Client: My target is a viral Holliday junction resolvase, an enzyme that cuts four-way DNA junctions. The site spans strands, loops and parts of helices, and my binder is a nanobody.

Target sequence: MSNAAAAKGTRFETSIVKKLTELTGIKYIRVPLSGASTFAKGDIMIDLRSGKMSNYCIECKSYADDQITGNLLYPGGQVFDQWLEQTFRQATNMSSKPMLIFKKDRGKPIVALDFEVPEVVNQMRVTRKTGTVYLYLFDDVMPLIKDTLYK

Starting nanobody: QVQLQESGGGLVQPGGSLRLSCAASGDLSNLFSTGWYRQAPGHQRELVAVKFIGDRTYYTESVKGRFTISRDNARKMVYLQMNSLKPEDTAVYYCNAILYTIDGDTVSFEEYWGQGTQVTVSS

Consultant: All structures and binding effects here come from computation, not experiment. Numbering runs sequentially along each chain, without an antibody scheme. Each candidate mutates the best nanobody so far, called the reference, and is compared with it.

Client: In CDR2, Ile53 rests on target Met53. Should Ile53Leu go into affinity maturation?

Consultant: It's optional; predicted binding is about the same, so the reference stays. Leucine keeps target Met53 and adds Gly51, suggesting either aliphatic shape fits.

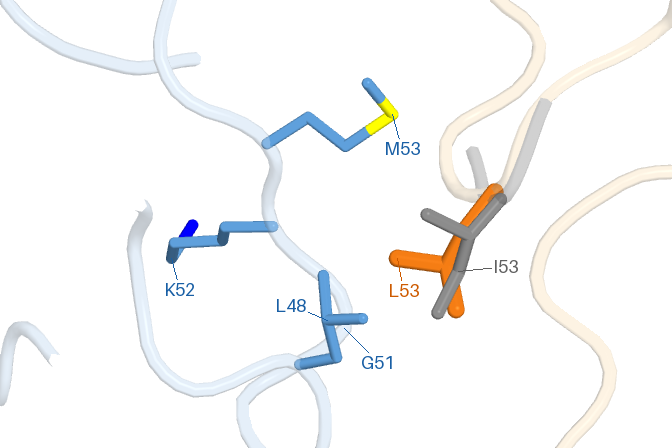
Ile53Leu, old side chain gray and new one orange, with target Leu48, Gly51, Lys52 and Met53 in blue. In every panel, a dashed line is a polar contact in that particular model; a bond that most other predictions lack is treated as absent in the text.

Client: Gly54 has no stable contact, and CDR3's Gly104 grazes target Lys27. Does Gly54Phe with Gly104Ala undermine the reference?

Consultant: No, predicted binding improves, and this becomes the reference. Phe54 covers target Leu48, Gly51, Lys52 and Met53, while Ala104 only brushes Lys27 and Arg49. The added packing may help, but neither mutation is tested alone.

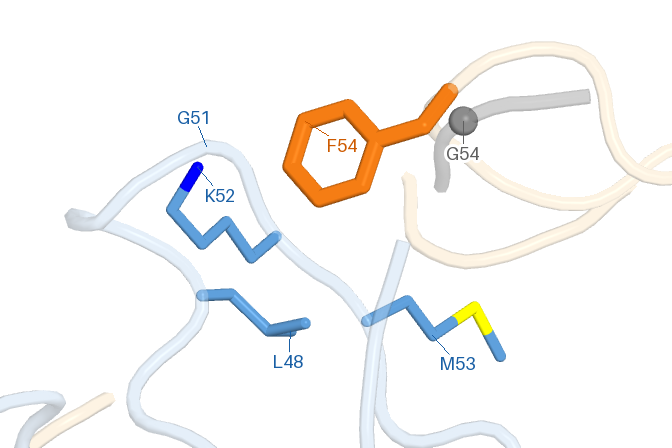
Gly54Phe beside target Leu48, Gly51, Lys52 and Met53.

Client: Val107 touches target Ile29, Val31 and Met45 and pairs backbones with Arg30; Glu111 hydrogen-bonds to target Thr38 and touches Phe39. Would skipping Val107Trp with Glu111Arg mean missing a better binder?

Consultant: No; predicted binding falls sharply, with no reliable bound arrangement. Tryptophan's bulk, the charge reversal or both could be responsible.

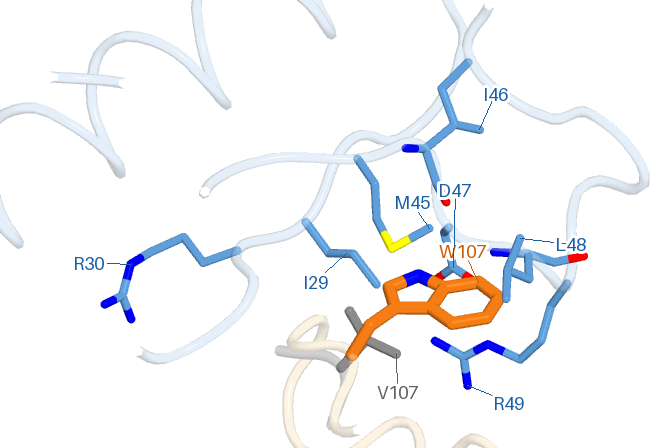
Val107Trp overlaid on the earlier design's pose, near target Ile29, Arg30 and Met45.

Client: Thr57 grazes target Ser95, and Ile102 lies against target Ile29 and Arg49. How does Thr57Ser with Ile102Phe affect affinity?

Consultant: Computed affinity decreases. Ser57 has no lasting contact, and although Phe102 adds target Asp47, binder Asp105 loses its backbone bond to target Arg30. The ring may displace CDR3, though either mutation could contribute.

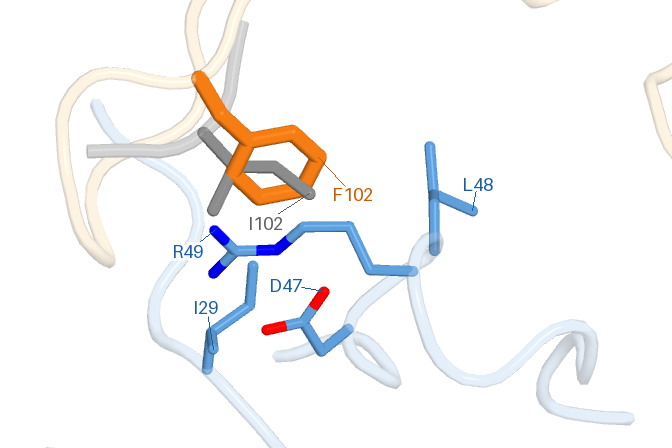
Ile102Phe with target Ile29, Asp47, Leu48 and Arg49.

Client: Ile98 in CDR3 leans on target Phe39. How does Ile98Asn look for binding?

Consultant: Promising: modelled binding improves, making this the reference. Asn98 hydrogen-bonds to target Lys41, while binder Phe52 picks up target Phe39. A small polar amide probably suits the neighbouring lysine better than a hydrocarbon does.

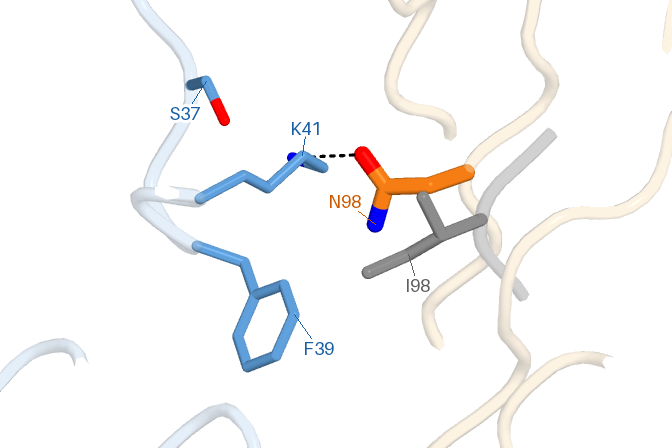
Ile98Asn near target Ser37, Phe39 and Lys41.

Client: Asp105 forms a salt bridge with target Lys27 and a backbone bond with Arg30. Does Asp105Tyr make a weaker binder?

Consultant: Yes, it's predicted to be weaker. Tyrosine only skims target Ile29 and Arg30, and both bonds disappear. The charge pair may help hold the backbones together.

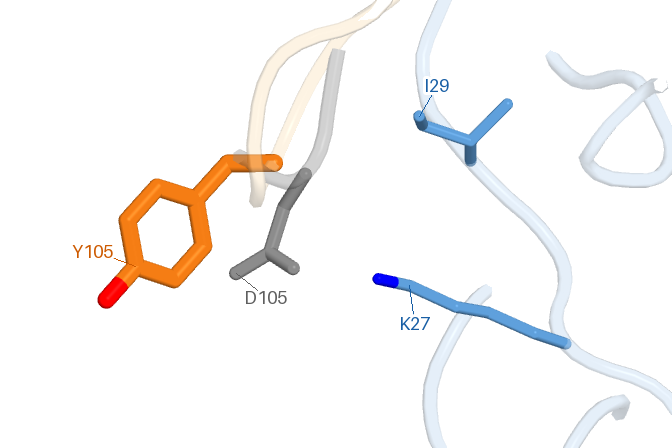
Asp105Tyr beside target Lys27 and Ile29.

Client: Arg56 in CDR2 lies along target Met53 and Ser95, hydrogen-bonding to Ser96 and the backbones of Ser54 and Met94. Should Arg56Tyr go into maturation?

Consultant: No; it severely undermines predicted binding. Tyrosine touches target Met53 and Lys151 but makes none of those bonds. That network apparently outweighs any repulsion between arginine and the nearby Lys151.

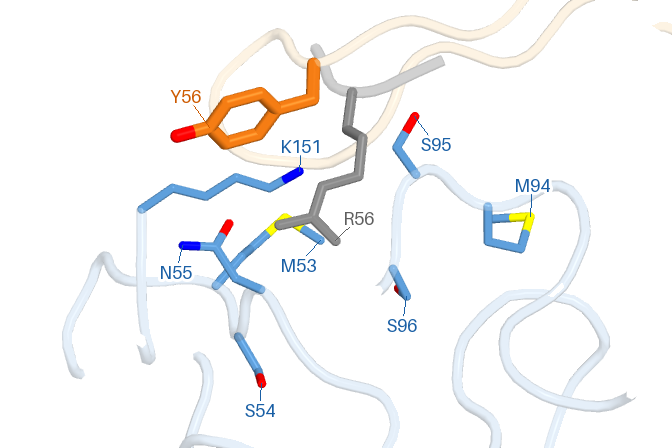
Arg56Tyr among target Met53, Ser54, Met94, Ser95, Ser96 and Lys151.

Client: Tyr100 in CDR3 sits against target Leu48. Does Tyr100Leu undermine what the reference does well?

Consultant: Yes, badly, in the prediction, and the candidate finds no dependable pose. One contact hardly explains so large a loss; perhaps the ring also supports the loop's shape.

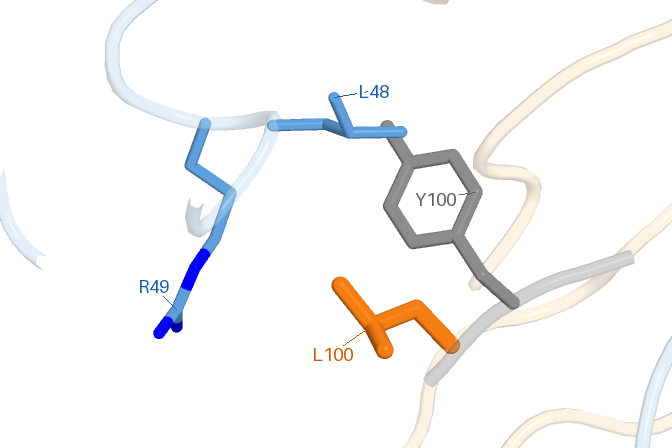
Tyr100Leu next to target Leu48 and Arg49.

Client: Phe32 in CDR1 contacts target Lys41, Met45, Leu48, Met53 and Met94. Would dropping Phe32Leu cost me a better binder?

Consultant: No, drop it; expected binding declines steeply, and its placement is uncertain. Leucine is probably too small to span this methionine-rich patch.

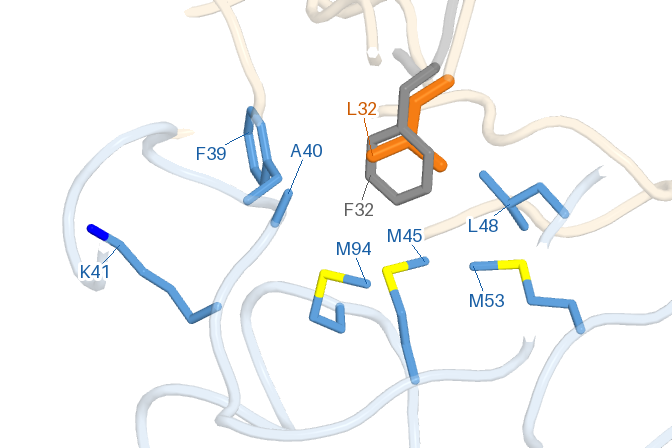
Phe32Leu amid target Lys41, Met45, Leu48, Met53 and Met94.

Client: Phe109 in CDR3 nestles against target Val31, Lys41 and Met45. Evaluate Phe109Tyr.

Consultant: Predicted affinity decreases greatly. Tyrosine keeps target Val31 and Met45 and gains a backbone bond to Gly35, but both it and binder Phe32 lose target Lys41. Accommodating the hydroxyl may shift the ring.

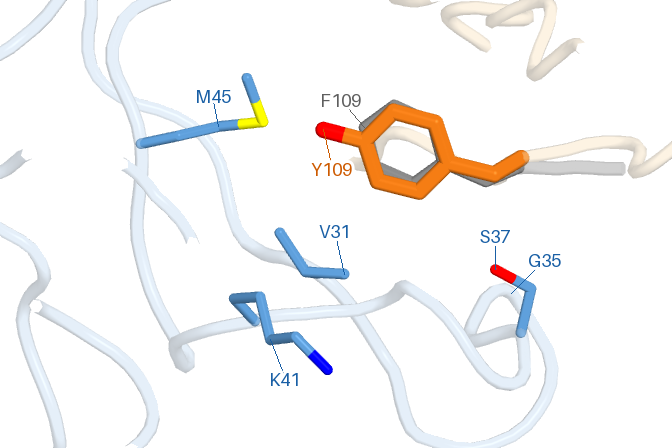
Phe109Tyr with target Val31, Gly35, Lys41 and Met45.

Client: Phe54 now covers target Gly51, Lys52 and Met53. How does Phe54Ser look?

Consultant: Poor; modelled binding deteriorates sharply. Serine retains only target Met53, and binder Arg56 loses its packing there. Serine seems too short to cover this target loop.

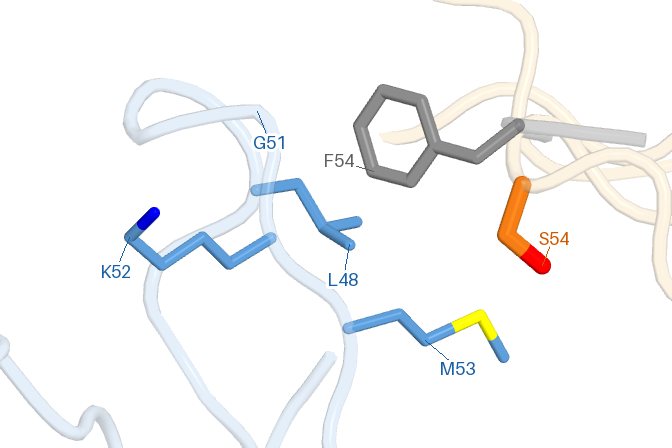
Phe54Ser near target Gly51, Lys52 and Met53.

Client: Returning to Phe109, on target Val31, Lys41 and Met45, does Phe109Leu weaken binding?

Consultant: Yes, the prediction is far weaker, with no trustworthy pose. Hydrophobicity alone seems insufficient; taken with the tyrosine result, this suggests a need for a flat, unsubstituted ring.

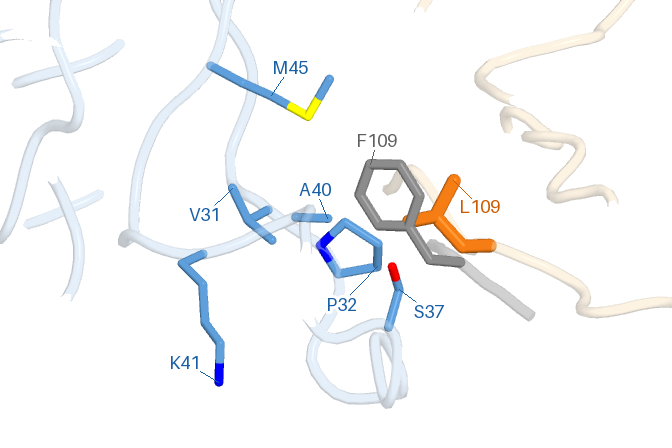
Phe109Leu beside target Val31, Lys41 and Met45.

Client: Arg56 bonds to target Ser54, Met94 and Ser96, and Tyr100 touches target Leu48. Should Arg56Leu with Tyr100Ser go forward?

Consultant: No; computed binding is much poorer, and no convincing complex emerges. Leucine cannot make arginine's side-chain hydrogen bonds, and serine lacks the ring. Either loss might suffice.

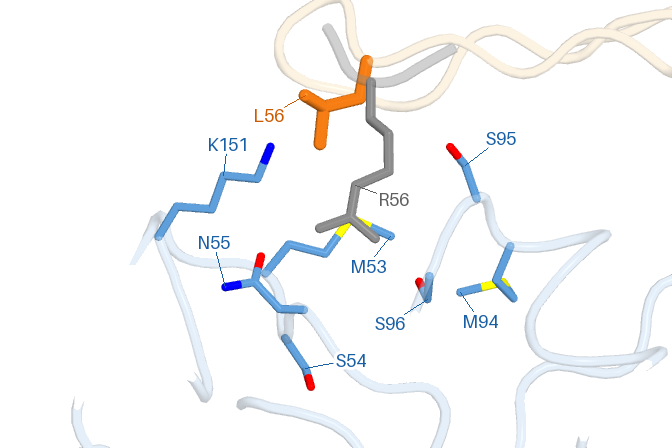
Arg56Leu overlaid on the earlier design's pose, near target Met53, Ser54, Met94 and Ser96.

Client: Tyr58 rests on target Thr92, and Asn98 bonds to target Lys41. Does Tyr58Trp with Asn98Arg undermine the reference?

Consultant: Yes, predicted binding suffers heavily. Trp58 keeps target Thr92, while Arg98 touches target Phe39 and loses the Lys41 bond. A positive charge near lysine is a plausible cause, but tryptophan's share is unknown.

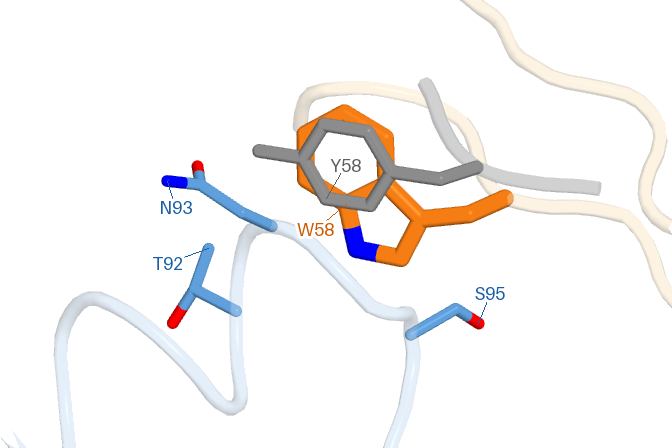
Tyr58Trp with target Thr92, Asn93 and Ser95.

Client: Ile102 meets target Ile29 and Arg49; Phe109 meets target Val31, Lys41 and Met45. Would omitting Ile102Leu with Phe109Leu mean missing a better binder?

Consultant: No; expected binding drops greatly, leaving the pose unresolved. Phe109Leu does that alone, so this says little about Ile102Leu.

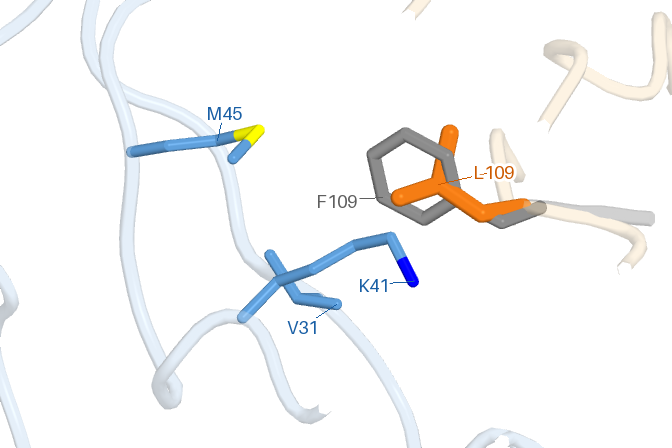
Phe109Leu overlaid on the earlier design's pose, with target Val31, Lys41 and Met45.

Client: Phe52 in CDR2 contacts target Phe39, Met53 and Met94. What does Phe52Trp do to affinity?

Consultant: Computed affinity decreases. Tryptophan adds target Ser95, but binder Thr57 loses its bond to that serine, and binder Phe32 and Tyr58 lose target Met94 and Thr92, respectively. The larger ring probably crowds its neighbours.

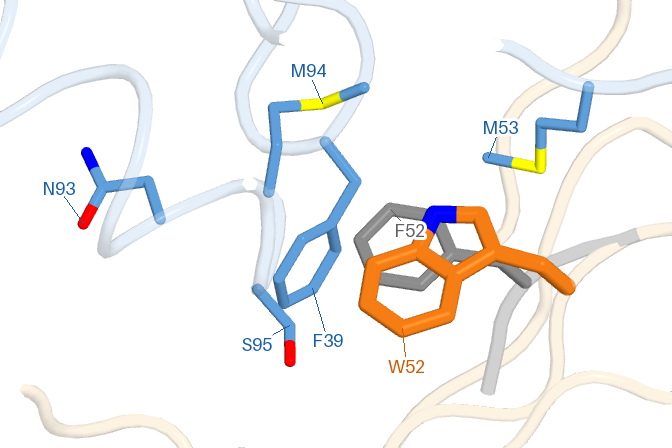
Phe52Trp among target Phe39, Met53, Met94 and Ser95.

Client: Val107 sits against target Ile29, Val31 and Met45, its backbone bonded to Arg30. How does Val107Phe look?

Consultant: Very poor; predicted binding deteriorates sharply, without a credible pose. As with the candidate carrying tryptophan here, the likely problem is too much bulk beside paired backbones.

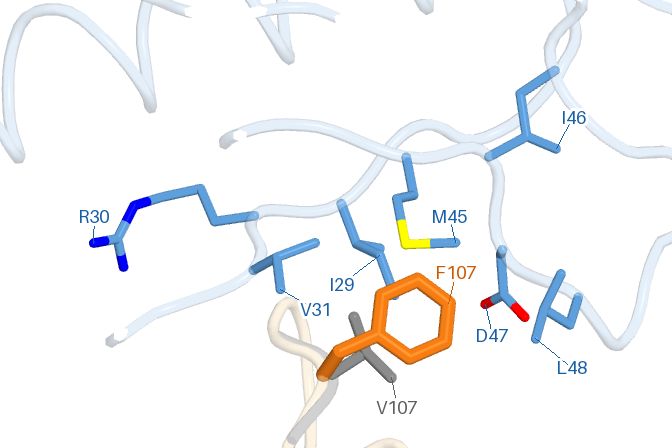
Val107Phe near target Ile29, Arg30, Val31 and Met45.

Client: Phe54 lies over target Gly51, Lys52 and Met53. Does Phe54Gln make a weaker binder?

Consultant: No, a stronger one by prediction, and it becomes the reference. Gln54 keeps target Lys52 and hydrogen-bonds to the Met53 backbone. Binder Ile53, Tyr58 and Phe109 gain target Met53, Asn93 and Leu48, respectively. Glutamine plausibly combines the reach serine lacks with a bond phenylalanine's ring cannot make.

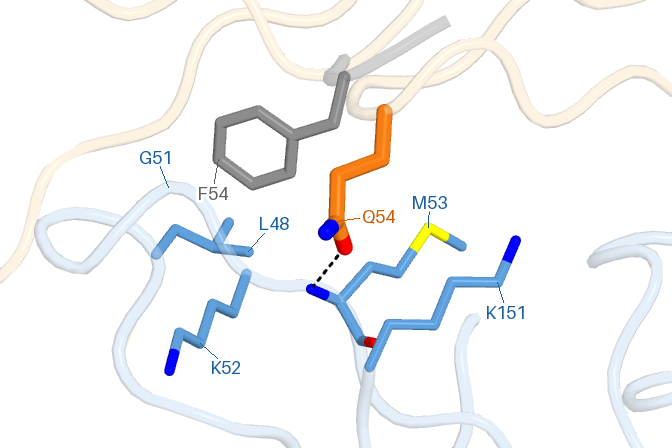
Phe54Gln beside target Gly51, Lys52 and Met53.

Client: Which design is best overall?

Consultant: That one, carrying Gly54Gln, Ile98Asn and Gly104Ala. It is predicted to bind far better than the start, with a confidently modelled interface.

Final nanobody: QVQLQESGGGLVQPGGSLRLSCAASGDLSNLFSTGWYRQAPGHQRELVAVKFIQDRTYYTESVKGRFTISRDNARKMVYLQMNSLKPEDTAVYYCNANLYTIDADTVSFEEYWGQGTQVTVSS

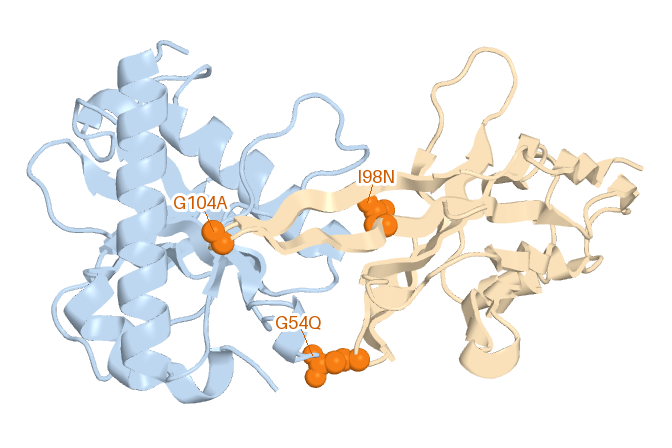
The final complex, target pale blue and binder pale orange, with side chains that differ from the start as orange spheres.

Client: What does this target want from a binder?

Consultant: The predictions favor a closely fitted hydrophobic centre: binder Phe32, Phe52, Tyr100 and Phe109 over target Val31, Phe39, Met45, Leu48, Met53 and Met94. Beside it, they favor a compact Val107 and an acidic Asp105 on the binder, both pairing backbones with target Arg30.

They also favor well-placed polar groups: binder Arg56 bonding to target Ser54 and Ser96, Gln54 reaching the target's Met53 backbone, and Asn98 against target Lys41, though that contact is packing rather than a hydrogen bond in the final model. Binder position 53 tolerates leucine, and Ala104's own contribution is unknown.

They argue against replacing the binder's rings at 32, 100 or 109 with leucine, adding a hydroxyl at 109, enlarging 52 or 107, shortening 54 to serine, or trading the charged residues at 56 and 105 for tyrosine.